# Designing a minibinder against an ASCH domain-containing protein

The target is an ASCH domain-containing protein from Pseudomonadota, or possibly one domain of it.

Target sequence: MSRFALSIVKPAVDDILSGTKQVEIRSWLPPKIPMRDLVLVQNTIFLRQDGQEDPNGIALAVVDIVGVHDWTPEIARAQGKQWSAGYVCWELANVRAIDPPAPCVAKRGIYAVELLQDPVA

Starting binder: PPPPPTPDEQADFRRRLRAIAEEPDGAEAVRQFAALVAELGKDRVRALFRREPRAARFRVMRAFLEKFNGDPPADLLYFIASLNADEDDPEYQ

Predicted starting complex, target first:
């Protein structure tokens, strides 16, 4: 059975696991809310082109997406980032480490992965 | 490779997507979207959707998010996810 996965460039998933990062900022929406048991694949490069992959991905965490809210100038300022229109914050919850971490190929968007060790069983 | 969508095809697709997004019954909206995908095929729907402006795509996906908050079939959900993830600016990934 395939699992949904999302790629995030390092060190963002480490920051999510440590609790220093509580939202993921994207210019697009999750396909549903809540979106449960989303695998987070930490990879090494931004994937800028359709079909581009990163073979150095590591599935590090499982999260739920429990809501979205607009990424406002106030939020961007609090994060020390320069604000730009057209982005939303994906609200992360129920962060769980994948142990041991599982290598996988990172892809754009939300995609299917096959993990031999499903941490949500 | 299949020919690109014509302006008439694109306009018809836009009109049908708007009707689905405006459907107040979420279960009916899901059925209508699934039927549209079955009629045109996933590849054609993807080609048509990706030719819509970003703001229009975002509005449609926000409407779907509000309506598809049920439990659509997994295959349809994967397809919706593949349509939604068109990231041109990785600055805030």
């Amino acid at each position: 059975m395939s699992r949904f996965a999302l790629s995030i460039v390092k060190p963002a998933v480490d920051d999510i696991l440590s609790g220093t990062k509580q939202v993921e900022i994207r210019s697009w929406l999750p396909p549903k809310i809540p979106m449960r048991d989303l695998v987070l694949v930490q990879n090494t490069i931004f994937l800028r082109q359709d079909g581009q992959e990163d073979p150095n991905g590591i599935a590090l965490a499982v999260v739920d997406i429990v809501g979205v809210h607009d990424w406002t100038p106030e939020i961007a300022r609090a994060q020390g980032k320069q604000w730009s229109a057209g982005y939303v914050c994906w609200e992360l919850a129920n962060v769980r480490a994948i142990d041991p971490p599982a290598p996988c190929v990172a892809k754009r968007g939300i995609y299917a992965v096959e993990l031999l060790q499903d941490p949500v069983a | 490779p299949p020919p690109p969508p014509t302006p008439d095809e694109q306009a018809d697709f836009r009109r049908r997507l708007r009707a689905i997004a405006e459907e107040p019954d979420g279960a009916e909206a899901v059925r209508q979207f699934a039927a549209l995908v079955a009629e045109l095929g996933k590849d054609r729907v993807r080609a048509l959707f990706r030719r819509e402006p970003r703001a229009a795509r975002f509005r449609v996906m926000r409407a779907f998010l509000e309506k598809f908050n049920g439990d659509p079939p997994a295959d349809l959900l994967y397809f919706i996810a593949s349509l939604n993830a068109d990231e041109d600016d990785p600055e805030y990934q």

Nothing here is measured in a lab: every structure and outcome is a computed prediction.

1. What does N69D do to a binder loop residue that only grazes target I33? Predicted binding is about the same, so the starting design remains the current lead. D69 makes no steady contact with the target, which suggests that this position is too peripheral for the added charge to matter.

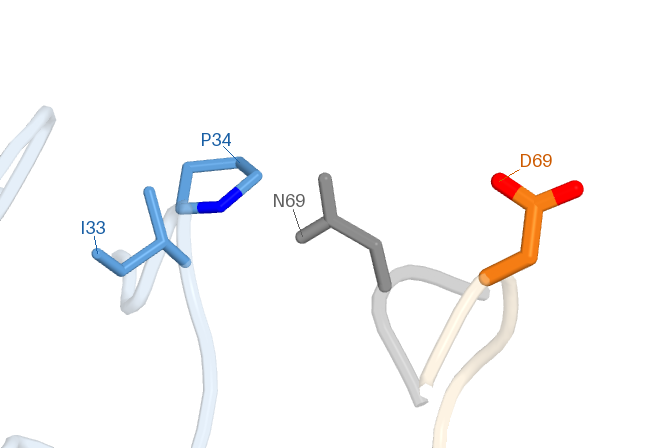
N69D beside target I33 and P34, with the old side chain in gray, the new one in orange and target residues in blue. Dashes in these pictures mark polar contacts in a single prediction; only those that persist from model to model count as bonds in the text.

2. Binder loop residue N84 rests against target W28 and L29 and hydrogen-bonds to the L29 backbone, so how does N84L fare? The modelled interface holds level, and the swap is not kept. Leucine touches both residues, but its side chain cannot form the hydrogen bond. Either that bond is worth little or nonpolar contact makes up for it.

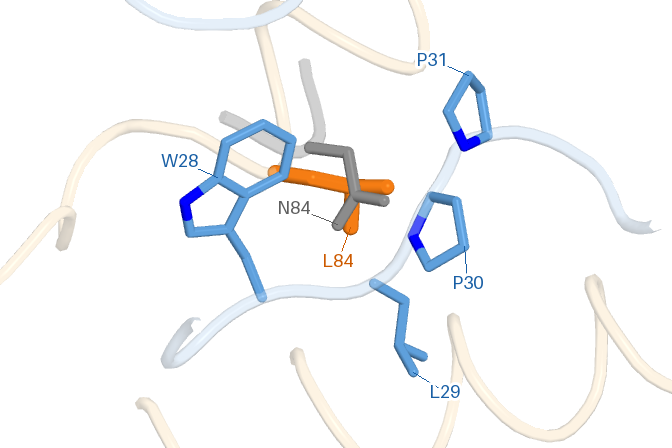
N84L beside target W28, L29, P30 and P31.

3. What follows from Y78E in binder helix 5, where the tyrosine lies against target F4, Y111 and A112? This candidate is predicted to bind more tightly and becomes the current lead. E78 touches only F4, but binder D88 gains a salt bridge to target R26 and a hydrogen bond to the target S27 backbone. Binder R62 loses its salt bridge to target D70, and binder N84 its bond to target L29. Removing the bulky ring may let the binder settle differently, making the benefit indirect.

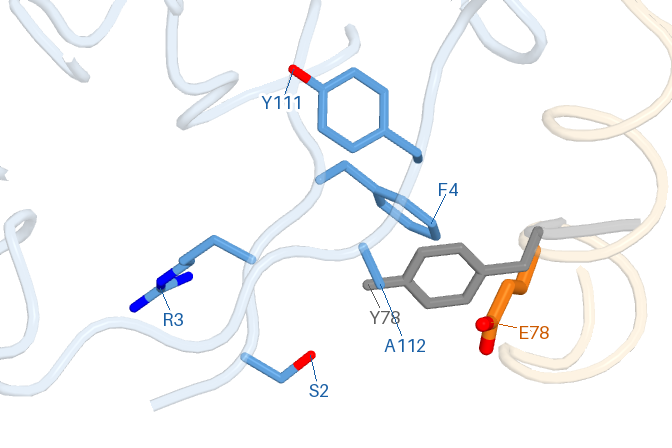
Y78E with target F4, Y111 and A112.

4. How do F58A, D71N, D88Y and E91P act together? Binder F58, in helix 4, contacts target L29 and V88. In the binder's loops, D71 pairs with target K32, D88 engages target R26, S27, W28 and Y87, and E91 brushes target K81 and Q82. The result is a predicted loss, and the swaps are dropped. A58 hardly reaches the target, N71 trades a salt bridge for a hydrogen bond, Y88 moves to target F46, L47 and R48, and P91 has no steady partner. Lost charge pairs and packing are plausible causes, though no single swap can be blamed.

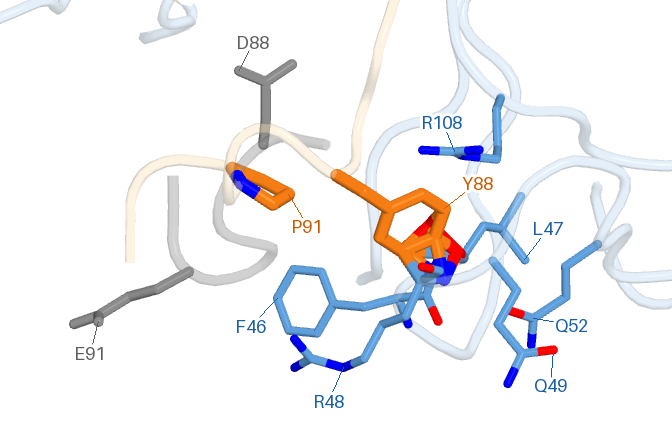
D88Y and E91P, with the old binder overlaid on the new pose, near target F46, L47 and R48.

5. In the current lead, helix 4 residue R62 only skims target L29, so what comes of R62V? The candidate is expected to be a far weaker binder and is set aside. It has no reliable placement on the target, which so light a contact does not explain. One possibility is that valine, branched close to the backbone, suits the helix poorly.

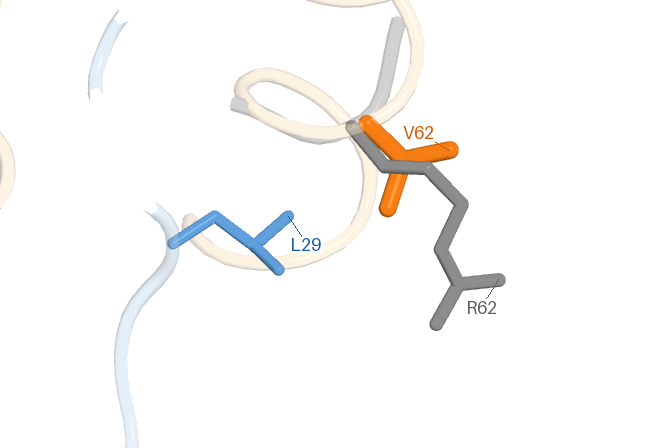
R62V beside target L29.

6. What happens with A81K, at a binder helix 5 alanine that sits against target P31 and I110? The modelled interface deteriorates sharply, and alanine stays. No dependable bound arrangement emerges, probably because a long, charged lysine cannot fit against this close, nonpolar patch.

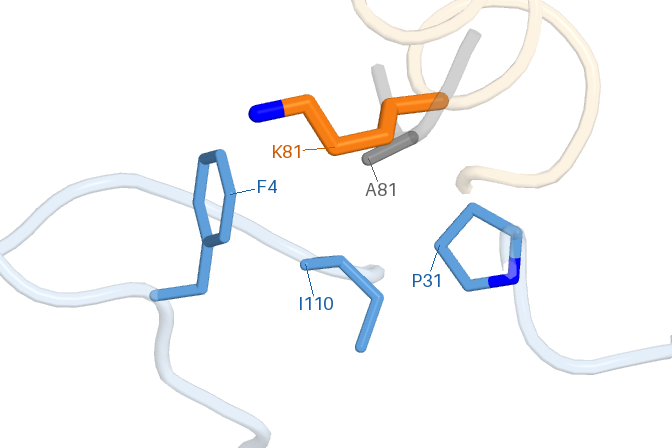
A81K with target F4, P31 and I110.

7. Does F58M matter, given that the binder's phenylalanine leans on target L29 and V88? Predicted binding hardly changes, and the current lead stands. M58 contacts target S27, W28 and L29, so a flexible hydrophobic chain seems able to stand in for the ring.

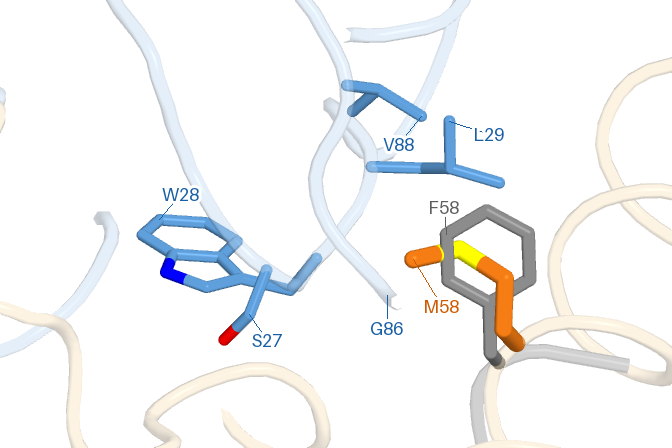
F58M among target S27, W28, L29 and V88.

8. What is the joint effect of R54H, F58I, A81V and N84L? Binder R54, in helix 4, grazes target S27 and Y87, while binder F58 meets target L29 and V88. Binder A81 touches target P31 and I110, and binder N84 touches target W28. The candidate is expected to bind about as well and is not adopted. The binder shifts: its H54 bonds to the target S27 backbone, its I58 and L84 contact W28, and its V81 adds target F4. This face appears to tolerate moderate nonpolar replacements, although gains and losses could be cancelling.

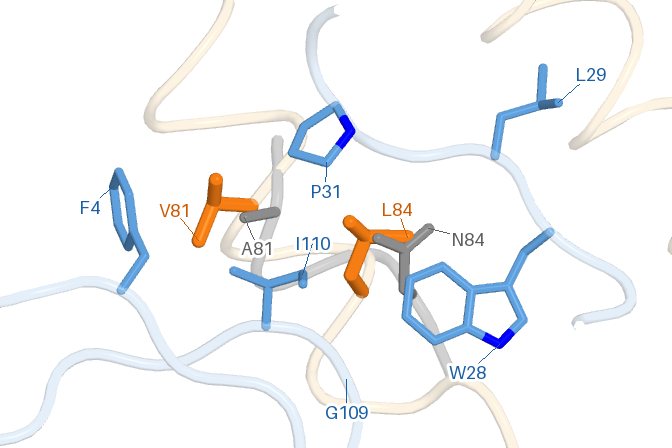
N84L and A81V with target F4, W28, P31 and I110.

9. Where do A81I, N84M, A85Y and D88Q take the design? Binder A81 sits on target P31 and I110. In the following binder loop, N84 touches target W28, the A85 backbone bonds to target R108, and D88 engages target R26, S27, W28 and Y87. A large predicted loss rules this candidate out. Its position on the target is uncertain. All four side chains grow, so crowding is a reasonable guess, as is removing the charge that paired with R26.

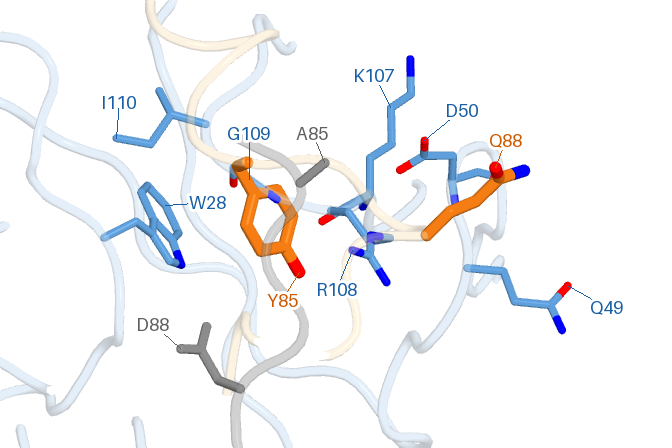
D88Q and A85Y, overlaid on the earlier design's pose, near target W28, D50, R108 and I110.

10. What does A85D do alone, where the binder's alanine bonds to target R108 through its backbone? The modelled interface improves, making this the current lead. D85 forms a salt bridge with R108, and that charge match is the likely reason. Binder F58, G70 and P72 also gain contacts with target W28, I33 and K32, respectively. Binder D88 gives up its salt bridge to target R26, so that pair appears dispensable.

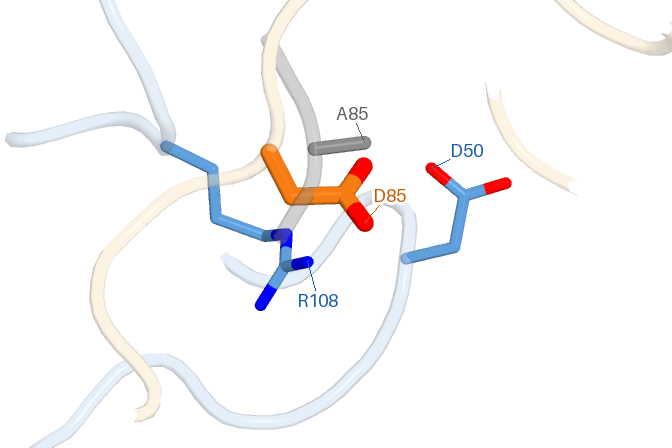
A85D with target D50 and R108.

11. How does the binder respond to V30A, F79V, E87D and E91P? Its V30 in helix 2 and F79 in helix 5 have no steady target contact. Its loop residue E87 pairs with target R26, while its E91 touches target K81 and bonds to it through the binder backbone. The candidate is predicted to bind far more tightly, and all four swaps enter the current lead. D87 now lies against target F46 and bonds to the target L47 backbone, and P91 makes a backbone-to-backbone bond with target Q82. Binder D89 and Y92 engage K81, and binder Q93 bonds to target G80. A shorter acid and a rigid proline may seat the tail better, but the four contributions cannot be separated.

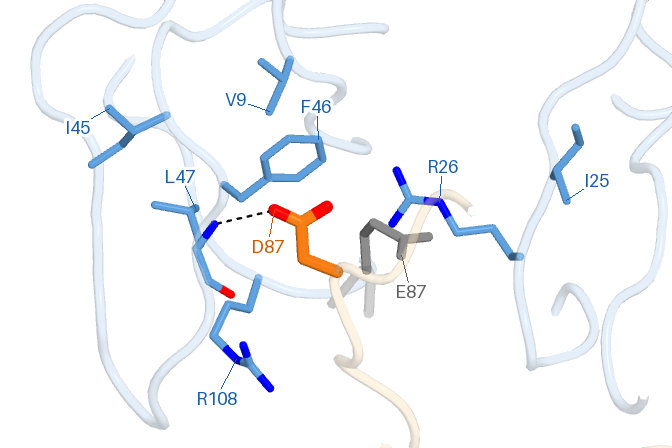
E87D with target R26, F46 and L47.

12. Binder M61, in helix 4, rests on target L29, so what does M61D bring? It brings a large predicted loss, and methionine is retained. The binder finds no convincing placement. Aspartate probably puts an unpaired charge against the leucine, and it also tends to destabilize helices.

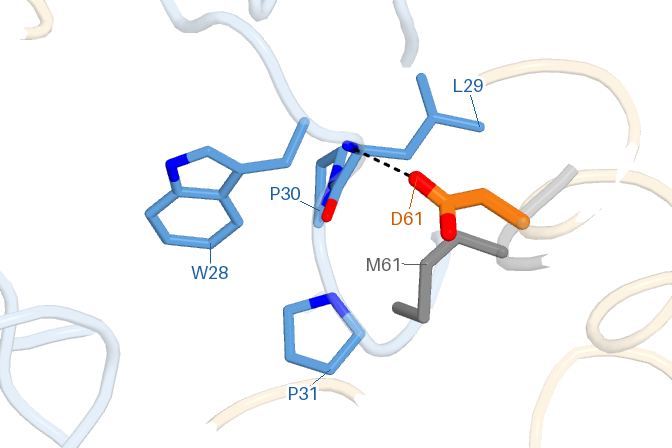
M61D beside target W28, L29, P30 and P31.

13. What results from G70V, P72Y, P90L and Y92W, all in binder loops? G70 shares a backbone hydrogen bond with target I33, P72 touches target K32, P90 nestles against target I25, W71 and Y87, and Y92 lies on target K81. This candidate is predicted to bind far more weakly and is discarded. V70 loses its contact and Y72 bonds to the target P31 backbone, while L90 keeps the same partners and W92 adds W71. Binder D87 and P91 lose their bonds to the target backbone. The glycine and prolines may support the loop shapes those bonds need, though no swap is tested alone.

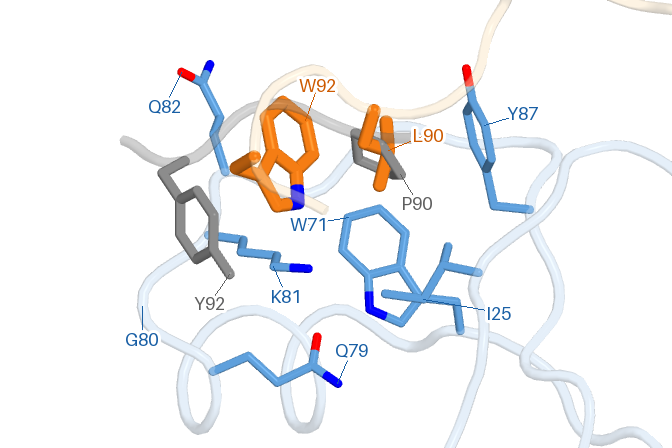
P90L and Y92W with target I25, W71, K81 and Y87.

14. How does L65E fare in binder helix 4, where leucine contacts target L29, K32 and I33? The modelled interface deteriorates greatly, so the current lead is unchanged. E65 keeps just a glancing contact with I33. Despite the nearby lysine, this site seems to need hydrophobic packing more than an opposite charge.

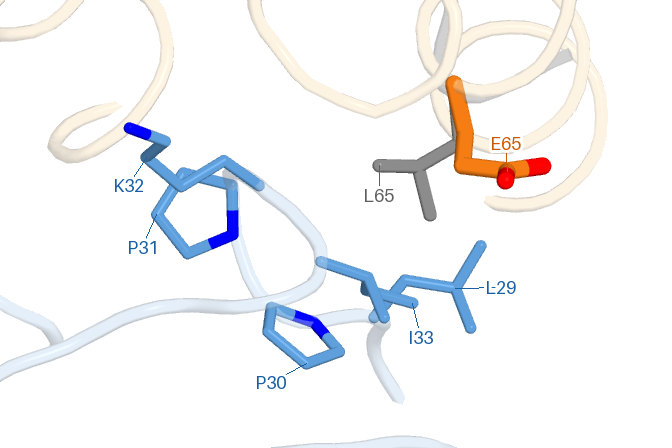
L65E beside target L29, K32 and I33.

15. What changes with Q93N at the binder's last residue, which bonds to the backbones of target G80 and K81 and touches target K81 and Q82? Expected binding stays much the same, and glutamine remains. N93 merely brushes G80, suggesting that these terminal contacts contribute little.

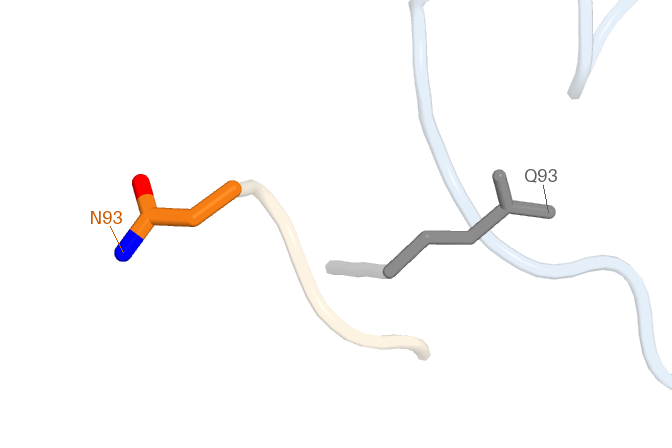
Q93N, with the old binder overlaid on the new pose and no target residue near enough to draw.

16. What do M61F, L77M, N84L and D86T do together? In the binder's helices, M61 touches target L29 and L77 touches target F4 and K32. In its tail, N84 rests on target W28, while D86 bonds to W28 through its own backbone and pairs with target R108. The candidate is expected to be a much weaker binder and is not kept. No trustworthy bound structure is available to explain why. N84L makes little difference in earlier candidates, so the lost charge at 86 or altered packing at 61 and 77 are likelier causes.

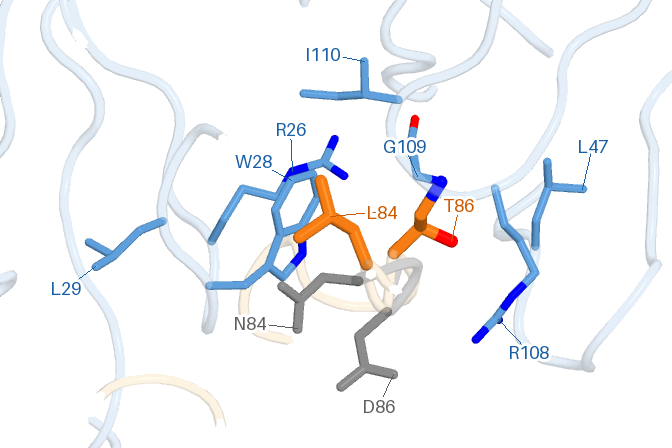
D86T and N84L with target W28, L29 and R108.

The best design overall is candidate 11, which carries V30A, Y78E, F79V, A85D, E87D and E91P. Its interface is modelled with confidence, and it is predicted to bind far more tightly than the starting design.

Final binder: PPPPPTPDEQADFRRRLRAIAEEPDGAEAARQFAALVAELGKDRVRALFRREPRAARFRVMRAFLEKFNGDPPADLLEVIASLNDDDDDPPYQ

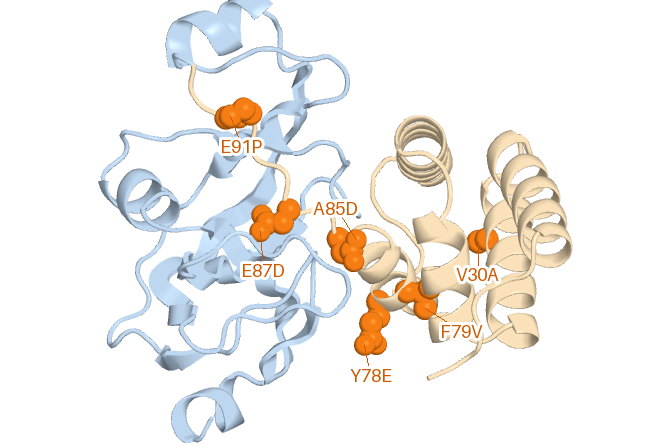
The final complex, with the target in pale blue, the binder in pale orange and side chains that differ from the start as orange spheres.

The predictions favor a nonpolar helical face against target F4, L29, P31, I33 and I110. On the binder, that means a sizeable hydrophobic residue at 58, methionine at 61, leucine at 65 and 77, and a small side chain at 81. Beside this face, glutamate is preferred to tyrosine at 78, and binder G70, D71 and P72 hold target K32 and I33.

They also favor an acidic, proline-containing tail. Binder D85 and D86 pair with target R108, and binder D89 with target K81. Binder D87 and P91 bond to the target backbone, and binder P90 fits against target I25, W71 and Y87. The swaps tried alone at binder positions 69, 84 and 93 matter little. The predictions argue against the charged replacements tried at 61, 65 and 81 and against valine at 62. Less certainly, since those swaps come in groups, they discourage crowding positions 81 to 88 or replacing the loop glycine and prolines with bulky residues.